# Nanobody design against a Burkholderiaceae DUF3717 domain-containing protein

Target, a DUF3717 domain-containing protein (possibly one domain of it): MPSDTYSISELEIAINYWRERFPSRGDELALCPEASALATLYASMIVHAQQTFSFQEQNGRVRAALDAAYEVLQR

Starting nanobody, numbered sequentially rather than by an antibody scheme: QVQLVETGGGLVQPGGSLRLSCTASGFTISGNHMTWYRQAPGKQRELVAVINPDGSSANYTDSVRGRFTISRDNTKNMVYLQMNSLKPEDTAVYYCNVLFKDSWGQGTQVTVSS

Computed backbone of the complex, before any changes:
Amino acid sequence: MPSDTYSISELEIAINYWRERFPSRGDELALCPEASALATLYASMIVHAQQTFSFQEQNGRVRAALDAAYEVLQR
Amino acid sequence: QVQLVETGGGLVQPGGSLRLSCTASGFTISGNHMTWYRQAPGKQRELVAVINPDGSSANYTDSVRGRFTISRDNTKNMVYLQMNSLKPEDTAVYYCNVLFKDSWGQGTQVTVSS
Repeated sequence: MPSDTYSISELEIAINYWRERFPSRGDELALCPEASALATLYASMIVHAQQTFSFQEQNGRVRAALDAAYEVLQR
Repeated sequence: QVQLVETGGGLVQPGGSLRLSCTASGFTISGNHMTWYRQAPGKQRELVAVINPDGSSANYTDSVRGRFTISRDNTKNMVYLQMNSLKPEDTAVYYCNVLFKDSWGQGTQVTVSS
């Protein structure tokens, strides 16, 4: 049974999954919507020195992006 | 070529205010999380504020929350940091950047001293 608790490292892995699937190019640095939603959470964790987060507490966009990444990556 | 130029720093008394500006060139900031970092002498550079691509969400470290406000103007390709109620411990070189980029400009010096 997968844990409800994600580490910041697991979030980084999910962000990189989406960045590799939809890479930015040239002078366009923009992230895809999934990577962008996860990056907002990531930035919040960094500024608050937070190492973990609860999946159930996140909004639906974050939860869907994590689920889709980890369905492929096998958590 | 990607460039970020910080301006607006200076010497200010405790309790004073400054507004920092960041002008980006060589890319559009639209679609990017924009950040402000600071680095005090002898310390590591620390992230103090971040704003999401459309400006609807901003996050701050506890030490600056309520005193600093990050904002952006995507039409002018600029990012700002409004700094109020400044304290001596805010003394640092301030840098703006794009989240996940490791290329830095010169920064702008902020000195808070009586």

Every structure and binding effect described here was predicted by computation, and none was measured.

## Round 1: G31W, V50Q, F100W

Together, G31W, V50Q and F100W were expected to hurt binding, so the starting design remained the parent sequence. Binder G31 in CDR1 had only grazed target A30 and L31, V50 in CDR2 had rested on target A43, and F100 in CDR3 had nestled among target I15, L31, A39 and Y42. The variant could not be placed reliably on the target. Added bulk or a polar group against alanine might have been responsible.

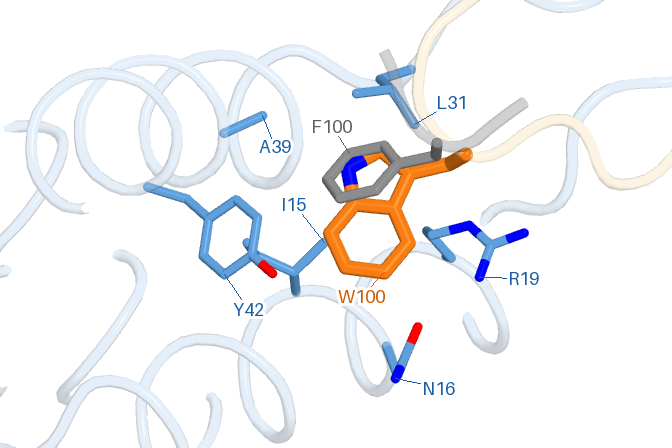
F100W near target I15, L31, A39 and Y42, with the old side chain gray, the new one orange and target residues blue. Throughout, dashed lines are the polar contacts of just the one model drawn; only those that persist from model to model count as bonds in the text.

## Round 2: N32L, V50Y, K101L

N32L, V50Y and K101L were expected to help as a set, and the variant became the parent sequence. In CDR1, L32 kept the asparagine's contact with target L29 and also reached A30. Y50 stayed against target A43, while L101 in CDR3 only brushed target L29, which the lysine had leaned on.

Elsewhere, binder H33 moved its hydrogen bond from target T40 to S36, and binder N59 gained contact with target V47 and H48. More nonpolar contact with the target's loop may have contributed, but no swap was tested alone.

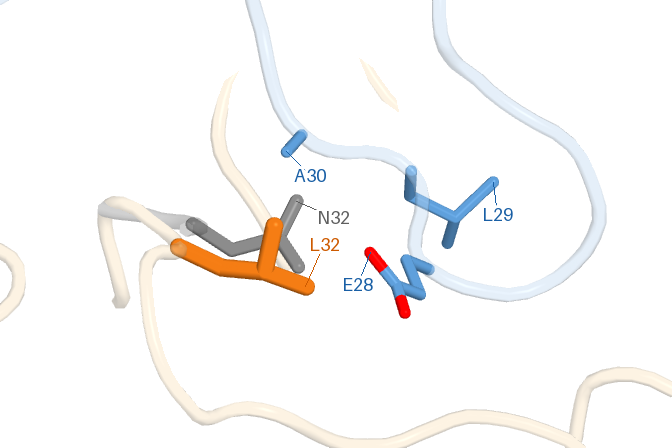
N32L beside target E28, L29 and A30.

## Round 3: L32E, H33F, D102G

Combining L32E, H33F and D102G was expected to hurt badly. Binder L32 had covered target L29 and A30, and its CDR1 neighbor H33 had lain against target S36, A39 and T40, hydrogen bonding to S36. D102 in CDR3 had made no lasting contact. No dependable complex emerged, possibly because the swaps put a charge beside a nonpolar patch and removed a hydrogen-bonding ring.

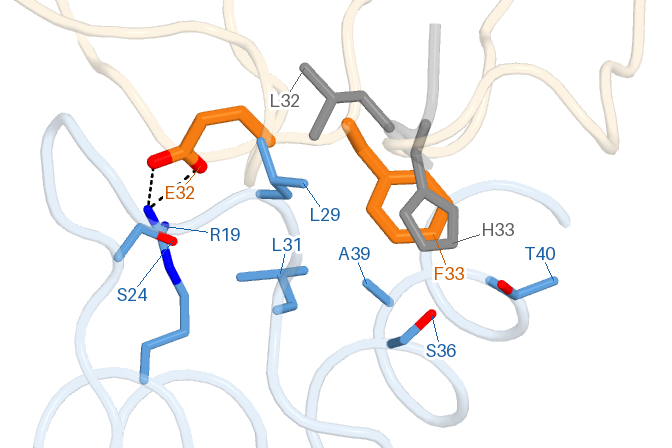
H33F and L32E near target L29, S36, A39 and T40.

## Round 4: L99F, F100W, L101R

The CDR3 swaps L99F, F100W and L101R were expected to hurt considerably. F99 extended the leucine's contact with target A39 to Y42 and A43. W100 kept target I15, R19 and Y42 and reached E12, but gave up the phenylalanine's contacts with L31 and A39. R101, like the leucine, only skimmed target L29. The larger rings may have displaced the loop from a snug fit, which their new contacts did not make up for.

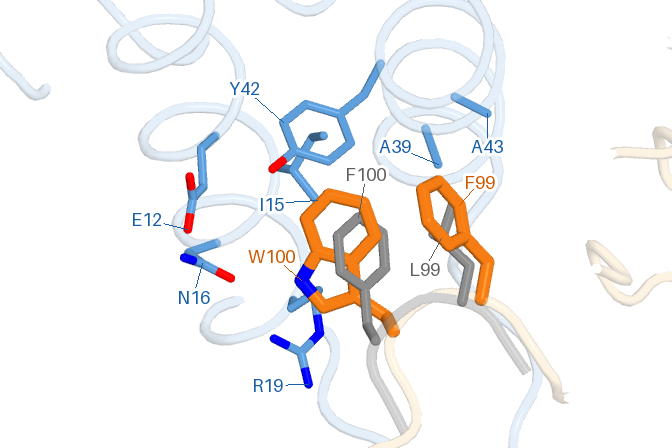
F100W and L99F among target E12, I15, R19, A39, Y42 and A43.

## Round 5: L32F

On its own, L32F was expected to hurt severely. The leucine had fitted against target L29 and A30, whereas phenylalanine left the binding position uncertain. Both side chains are nonpolar, so hydrophobicity alone was apparently not enough beside this loop.

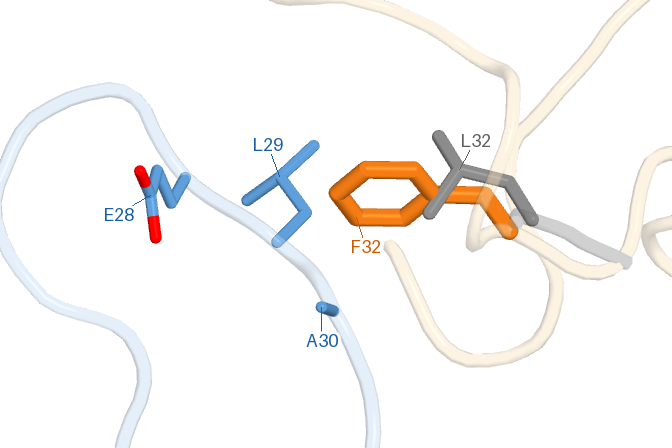
L32F next to target E28, L29 and A30.

## Round 6: F100V

F100V was expected to hurt a great deal. The binder's phenylalanine had bridged target I15 and R19, the loop residue L31, and A39 and Y42 on a helical stretch. With valine, no trustworthy arrangement was found. A short, branched side chain probably could not span this site as the flat ring did.

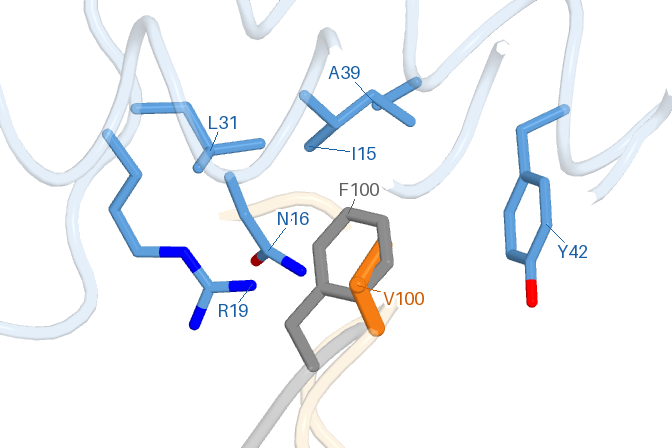
F100V amid target I15, R19, L31, A39 and Y42.

## Round 7: H33F

Tested alone, H33F was expected to hurt heavily. The histidine had hydrogen bonded to target S36 while lying against S36, A39 and T40, and its replacement gave no reliable complex. Phenylalanine keeps an aromatic ring but lacks the nitrogens, which suggested that this hydroxyl-bearing patch needed a polar partner. This swap could by itself have accounted for round 3.

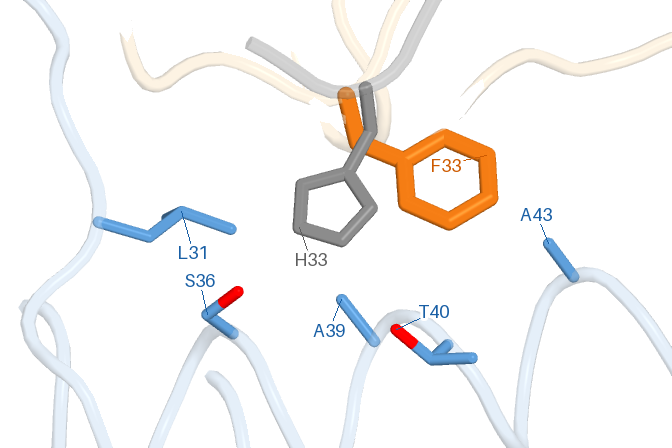
H33F facing target S36, A39 and T40.

## Round 8: L32I, Y50N, N59L

L32I, Y50N and N59L together were expected to hurt substantially. In the parent sequence, L32 met target L29 and A30, Y50 met A43, and N59 in CDR2 lay along S44, V47 and H48. The variant's placement was unresolved. The swaps changed the branching at 32 and reversed the pattern of ring and amide contact in CDR2, making 50 small and polar and 59 nonpolar, but their effects could not be separated.

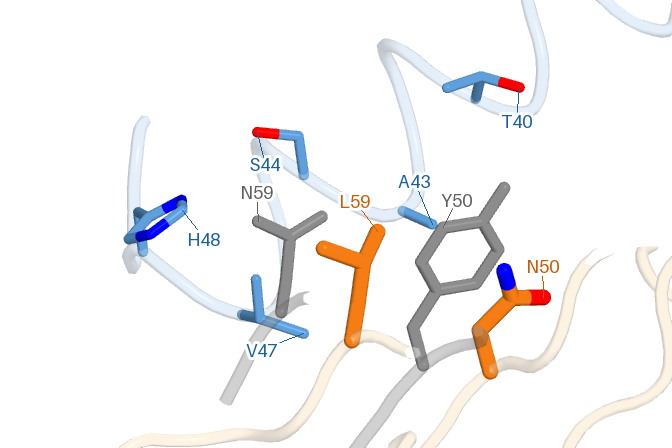
N59L and Y50N along target T40, A43, S44, V47 and H48.

## Round 9: H33Q

With H33Q, the expected effect was again to hurt badly. Glutamine lost the hydrogen bond to target S36 and the close fit against S36 and A39, retaining only a faint touch on T40. Binder N59 also lost target S44 and H48. Binder L47 gained target A43 and the F100 backbone hydrogen bonded to target R19, without rescuing the design. Taken with round 7, this suggested that histidine's ring shape and polarity were both needed.

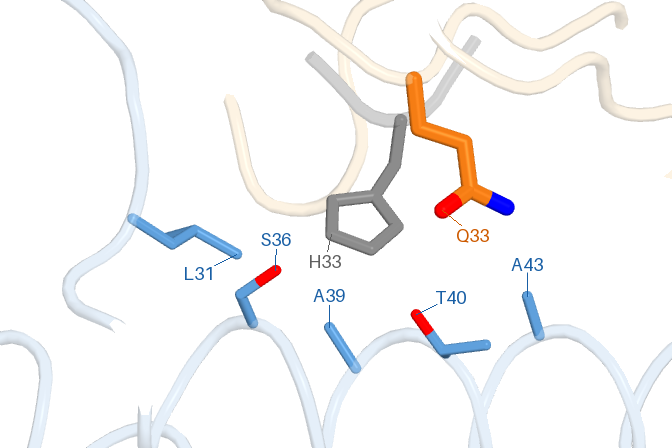
H33Q opposite target S36, A39 and T40.

## Round 10: F27L, L32F, Y50F

The combination of F27L, L32F and Y50F was expected to hurt greatly. Binder F27 in CDR1 and L32 had both contacted target L29, and Y50 had covered target A43. The new complex could not be modelled with confidence. Since L32F had done as much alone, little could be learned about shrinking residue 27 or removing the hydroxyl at 50.

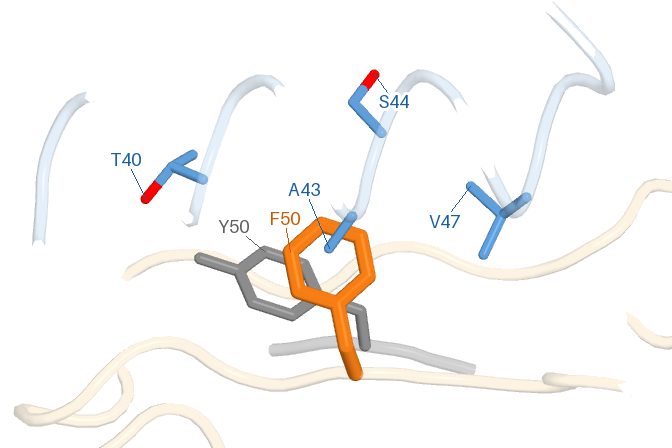
Y50F near target T40, A43, S44 and V47.

## Round 11: I29V

I29V was expected to help, and it was carried into the parent sequence. Neither isoleucine nor valine at this binder CDR1 position made steady contact with the target, so the contacts did not explain the gain. Removing one carbon may have let CDR1 settle differently.

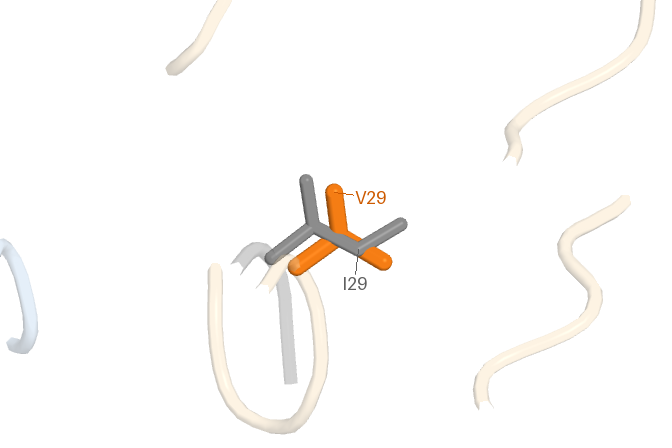
I29V, with no target residue close enough to be drawn.

## Round 12: G26K, H33D, V98W

G26K, H33D and V98W were jointly expected to hurt by a wide margin. Binder G26 in CDR1 had just reached target D27, V98 in CDR3 had grazed target L29, and H33 had held its place against S36, A39 and T40. No convincing complex formed in the model, even with a lysine introduced near the target's aspartate. Losing the histidine was a likely cause given rounds 7 and 9, though the bulky tryptophan could also have interfered.

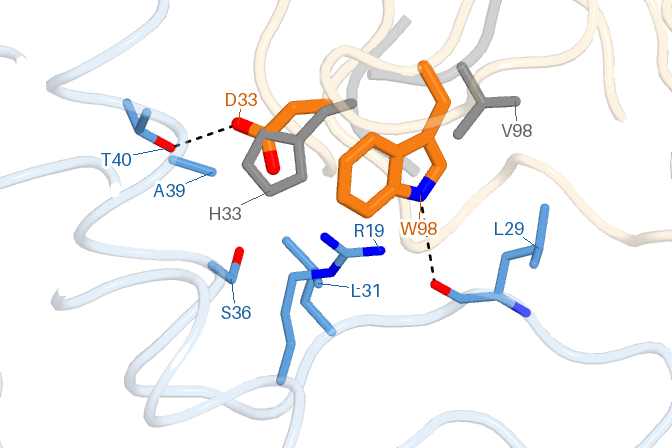
H33D and V98W near target L29, L31, S36, A39 and T40.

## Round 13: G31S, L32N, L101Y

Taken together, G31S, L32N and L101Y were expected to make little difference, and the parent sequence was kept. S31 lightly touched target A30, where glycine had made no steady contact. The restored N32 stayed against target L29 and replaced leucine's nonpolar contact with A30 by a hydrogen bond to its backbone.

Y101 sat more firmly on target L29, as did binder V2 and V98, but binder F100 lost target A39. These gains and losses may have cancelled.

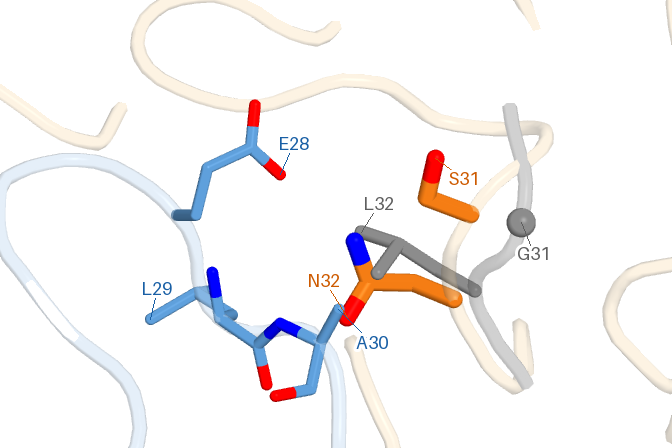
L32N and G31S beside target E28, L29 and A30.

## Round 14: G31S

By itself, G31S was expected to hurt. The serine again made a glancing contact with target A30, and binder Y50 gained contact with target T40, neither of which explained the decline. Glycine's backbone freedom may have been useful in this version of CDR1.

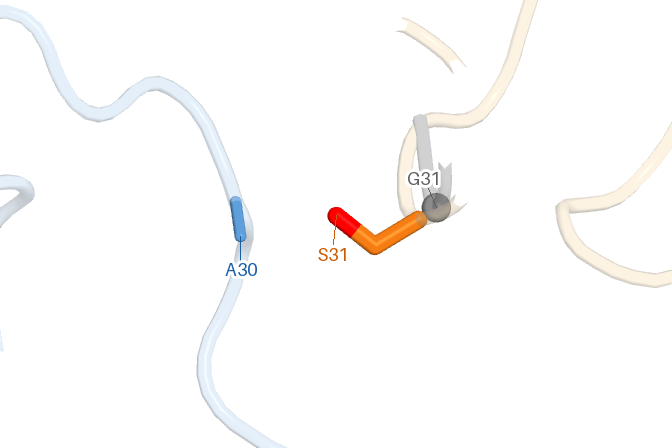
G31S next to target A30.

## Round 15: G31S, L32N, Y50P

G31S, L32N and Y50P were expected to help, and all three entered the parent sequence. S31 brushed target A30, while N32 again touched L29 and hydrogen bonded to the A30 backbone. P50 gave up the hydrogen bond that the tyrosine had by then formed with target T40, but kept A43 and added V47.

Binder H33 gained a hydrogen bond to the target S36 backbone, and binder V2 and V98 closed on target L29, while binder N59 lost target V47. Proline's compact, nonpolar ring plausibly suited the alanine and valine on this helix. The comparison with round 13 pointed toward it, although that variant also differed at 101.

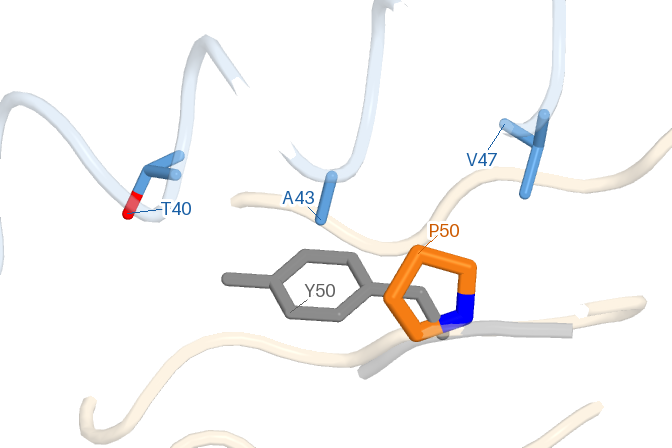
Y50P against target T40, A43 and V47.

## Round 16: P53L

P53L in CDR2 was expected to hurt sharply. Leucine, like proline, made only marginal contact with target S36. The larger changes lay elsewhere: binder V98 lost target L29 and F100 lost target L31, although binder N59 regained target V47. The proline may have held CDR2 in a shape that seated the rest of the nanobody.

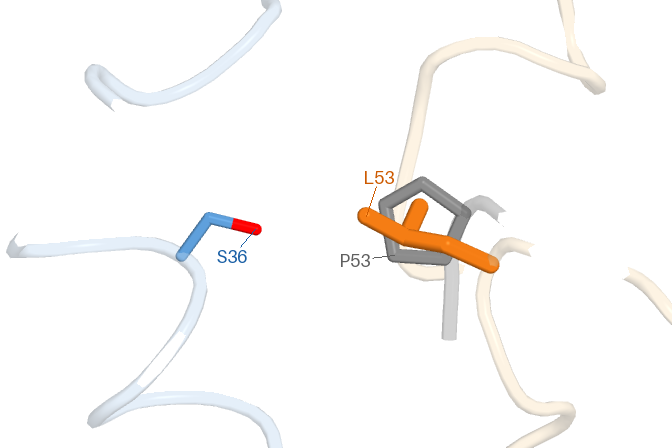
P53L near target S36.

## Round 17: P53G

The smaller swap P53G was also expected to hurt severely. It removed the faint touch on target S36, which seemed too little to explain the result. With both a larger and a smaller residue faring poorly, proline's restraint on the backbone was a likelier explanation than its size.

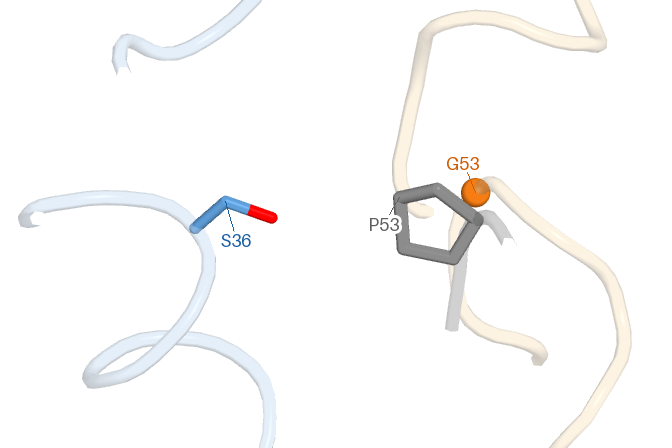
P53G near target S36.

## Round 18: N32M

N32M was expected to hurt a lot. Methionine contacted target L29 and A30 but could not make the asparagine's hydrogen bond to the A30 backbone, and binder V2 lost target L29. The missing bond may have mattered, but leucine had been tolerated without it in earlier parent sequences, so side-chain shape probably counted too.

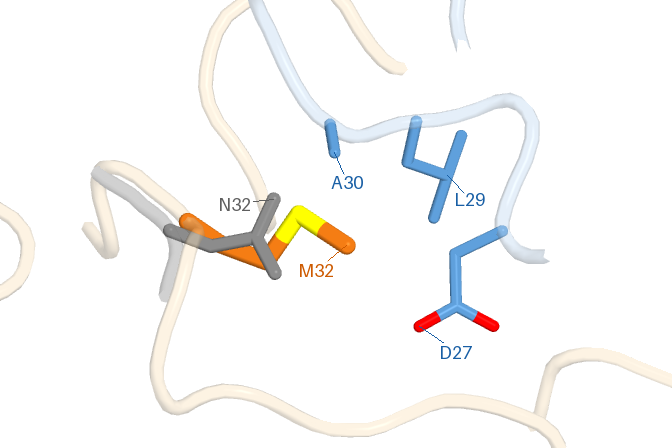
N32M beside target D27, L29 and A30.

## Round 19: F27V, N32Y, V98I

As a group, F27V, N32Y and V98I were expected to hurt, leaving the parent sequence unchanged. V27 no longer reached target L29, while I98 preserved the valine's contact with it. Y32 lay against target D27, L29 and A30 and hydrogen bonded to D27 instead of the A30 backbone.

Binder V2 lost target L29, and F100 lost target L31 and A39. The new bond apparently did not offset the thinner contact at these nonpolar sites.

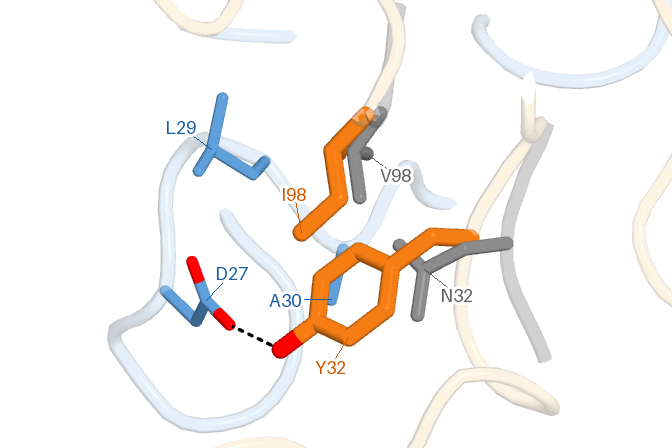
N32Y and V98I near target D27, L29 and A30.

## Final design and what the target wants

The best design was the round 15 variant: QVQLVETGGGLVQPGGSLRLSCTASGFTVSSNHMTWYRQAPGKQRELVAPINPDGSSANYTDSVRGRFTISRDNTKNMVYLQMNSLKPEDTAVYYCNVLFLDSWGQGTQVTVSS

It differed from the start by I29V, G31S, V50P and K101L, with position 32 back at asparagine. Its interface was modelled confidently, and its predicted binding was far better than the start's.

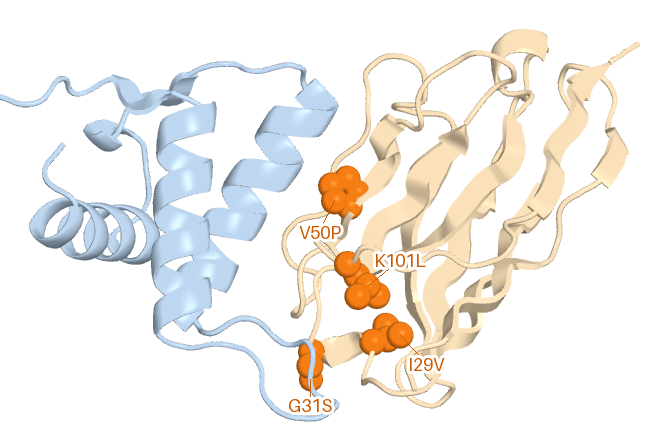
The whole final complex, with the target pale blue, the binder pale orange and side chains that differ from the start as orange spheres.

The predictions favored phenylalanine at binder 100, spanning target I15, R19, L31, A39 and Y42, and histidine at 33, lying against target S36 and A39 with hydrogen bonds to S36 and T40. Around target L29, they favored a nonpolar cluster of binder V2, F27 and V98, joined by N32 bonding to the target A30 backbone. Leucine was also workable at 32.

Along the target helix from T40 to H48, the favored design set a compact P50 against A43 and V47, and the amides N52 and N59 against T40, S44 and H48. Framework residues contributed too: binder L47 met target I46 and V47, T61 met V47, and R65 hydrogen bonded to H48. With little or no direct contact, proline at binder 53 and valine at 29 were also preferred.

The predictions argued against replacing H33 or P53, shrinking F100 to valine, and putting phenylalanine or methionine at 32. Tryptophan at 100 appeared only in unfavorable combinations, and serine at 31 was disfavored when introduced alone.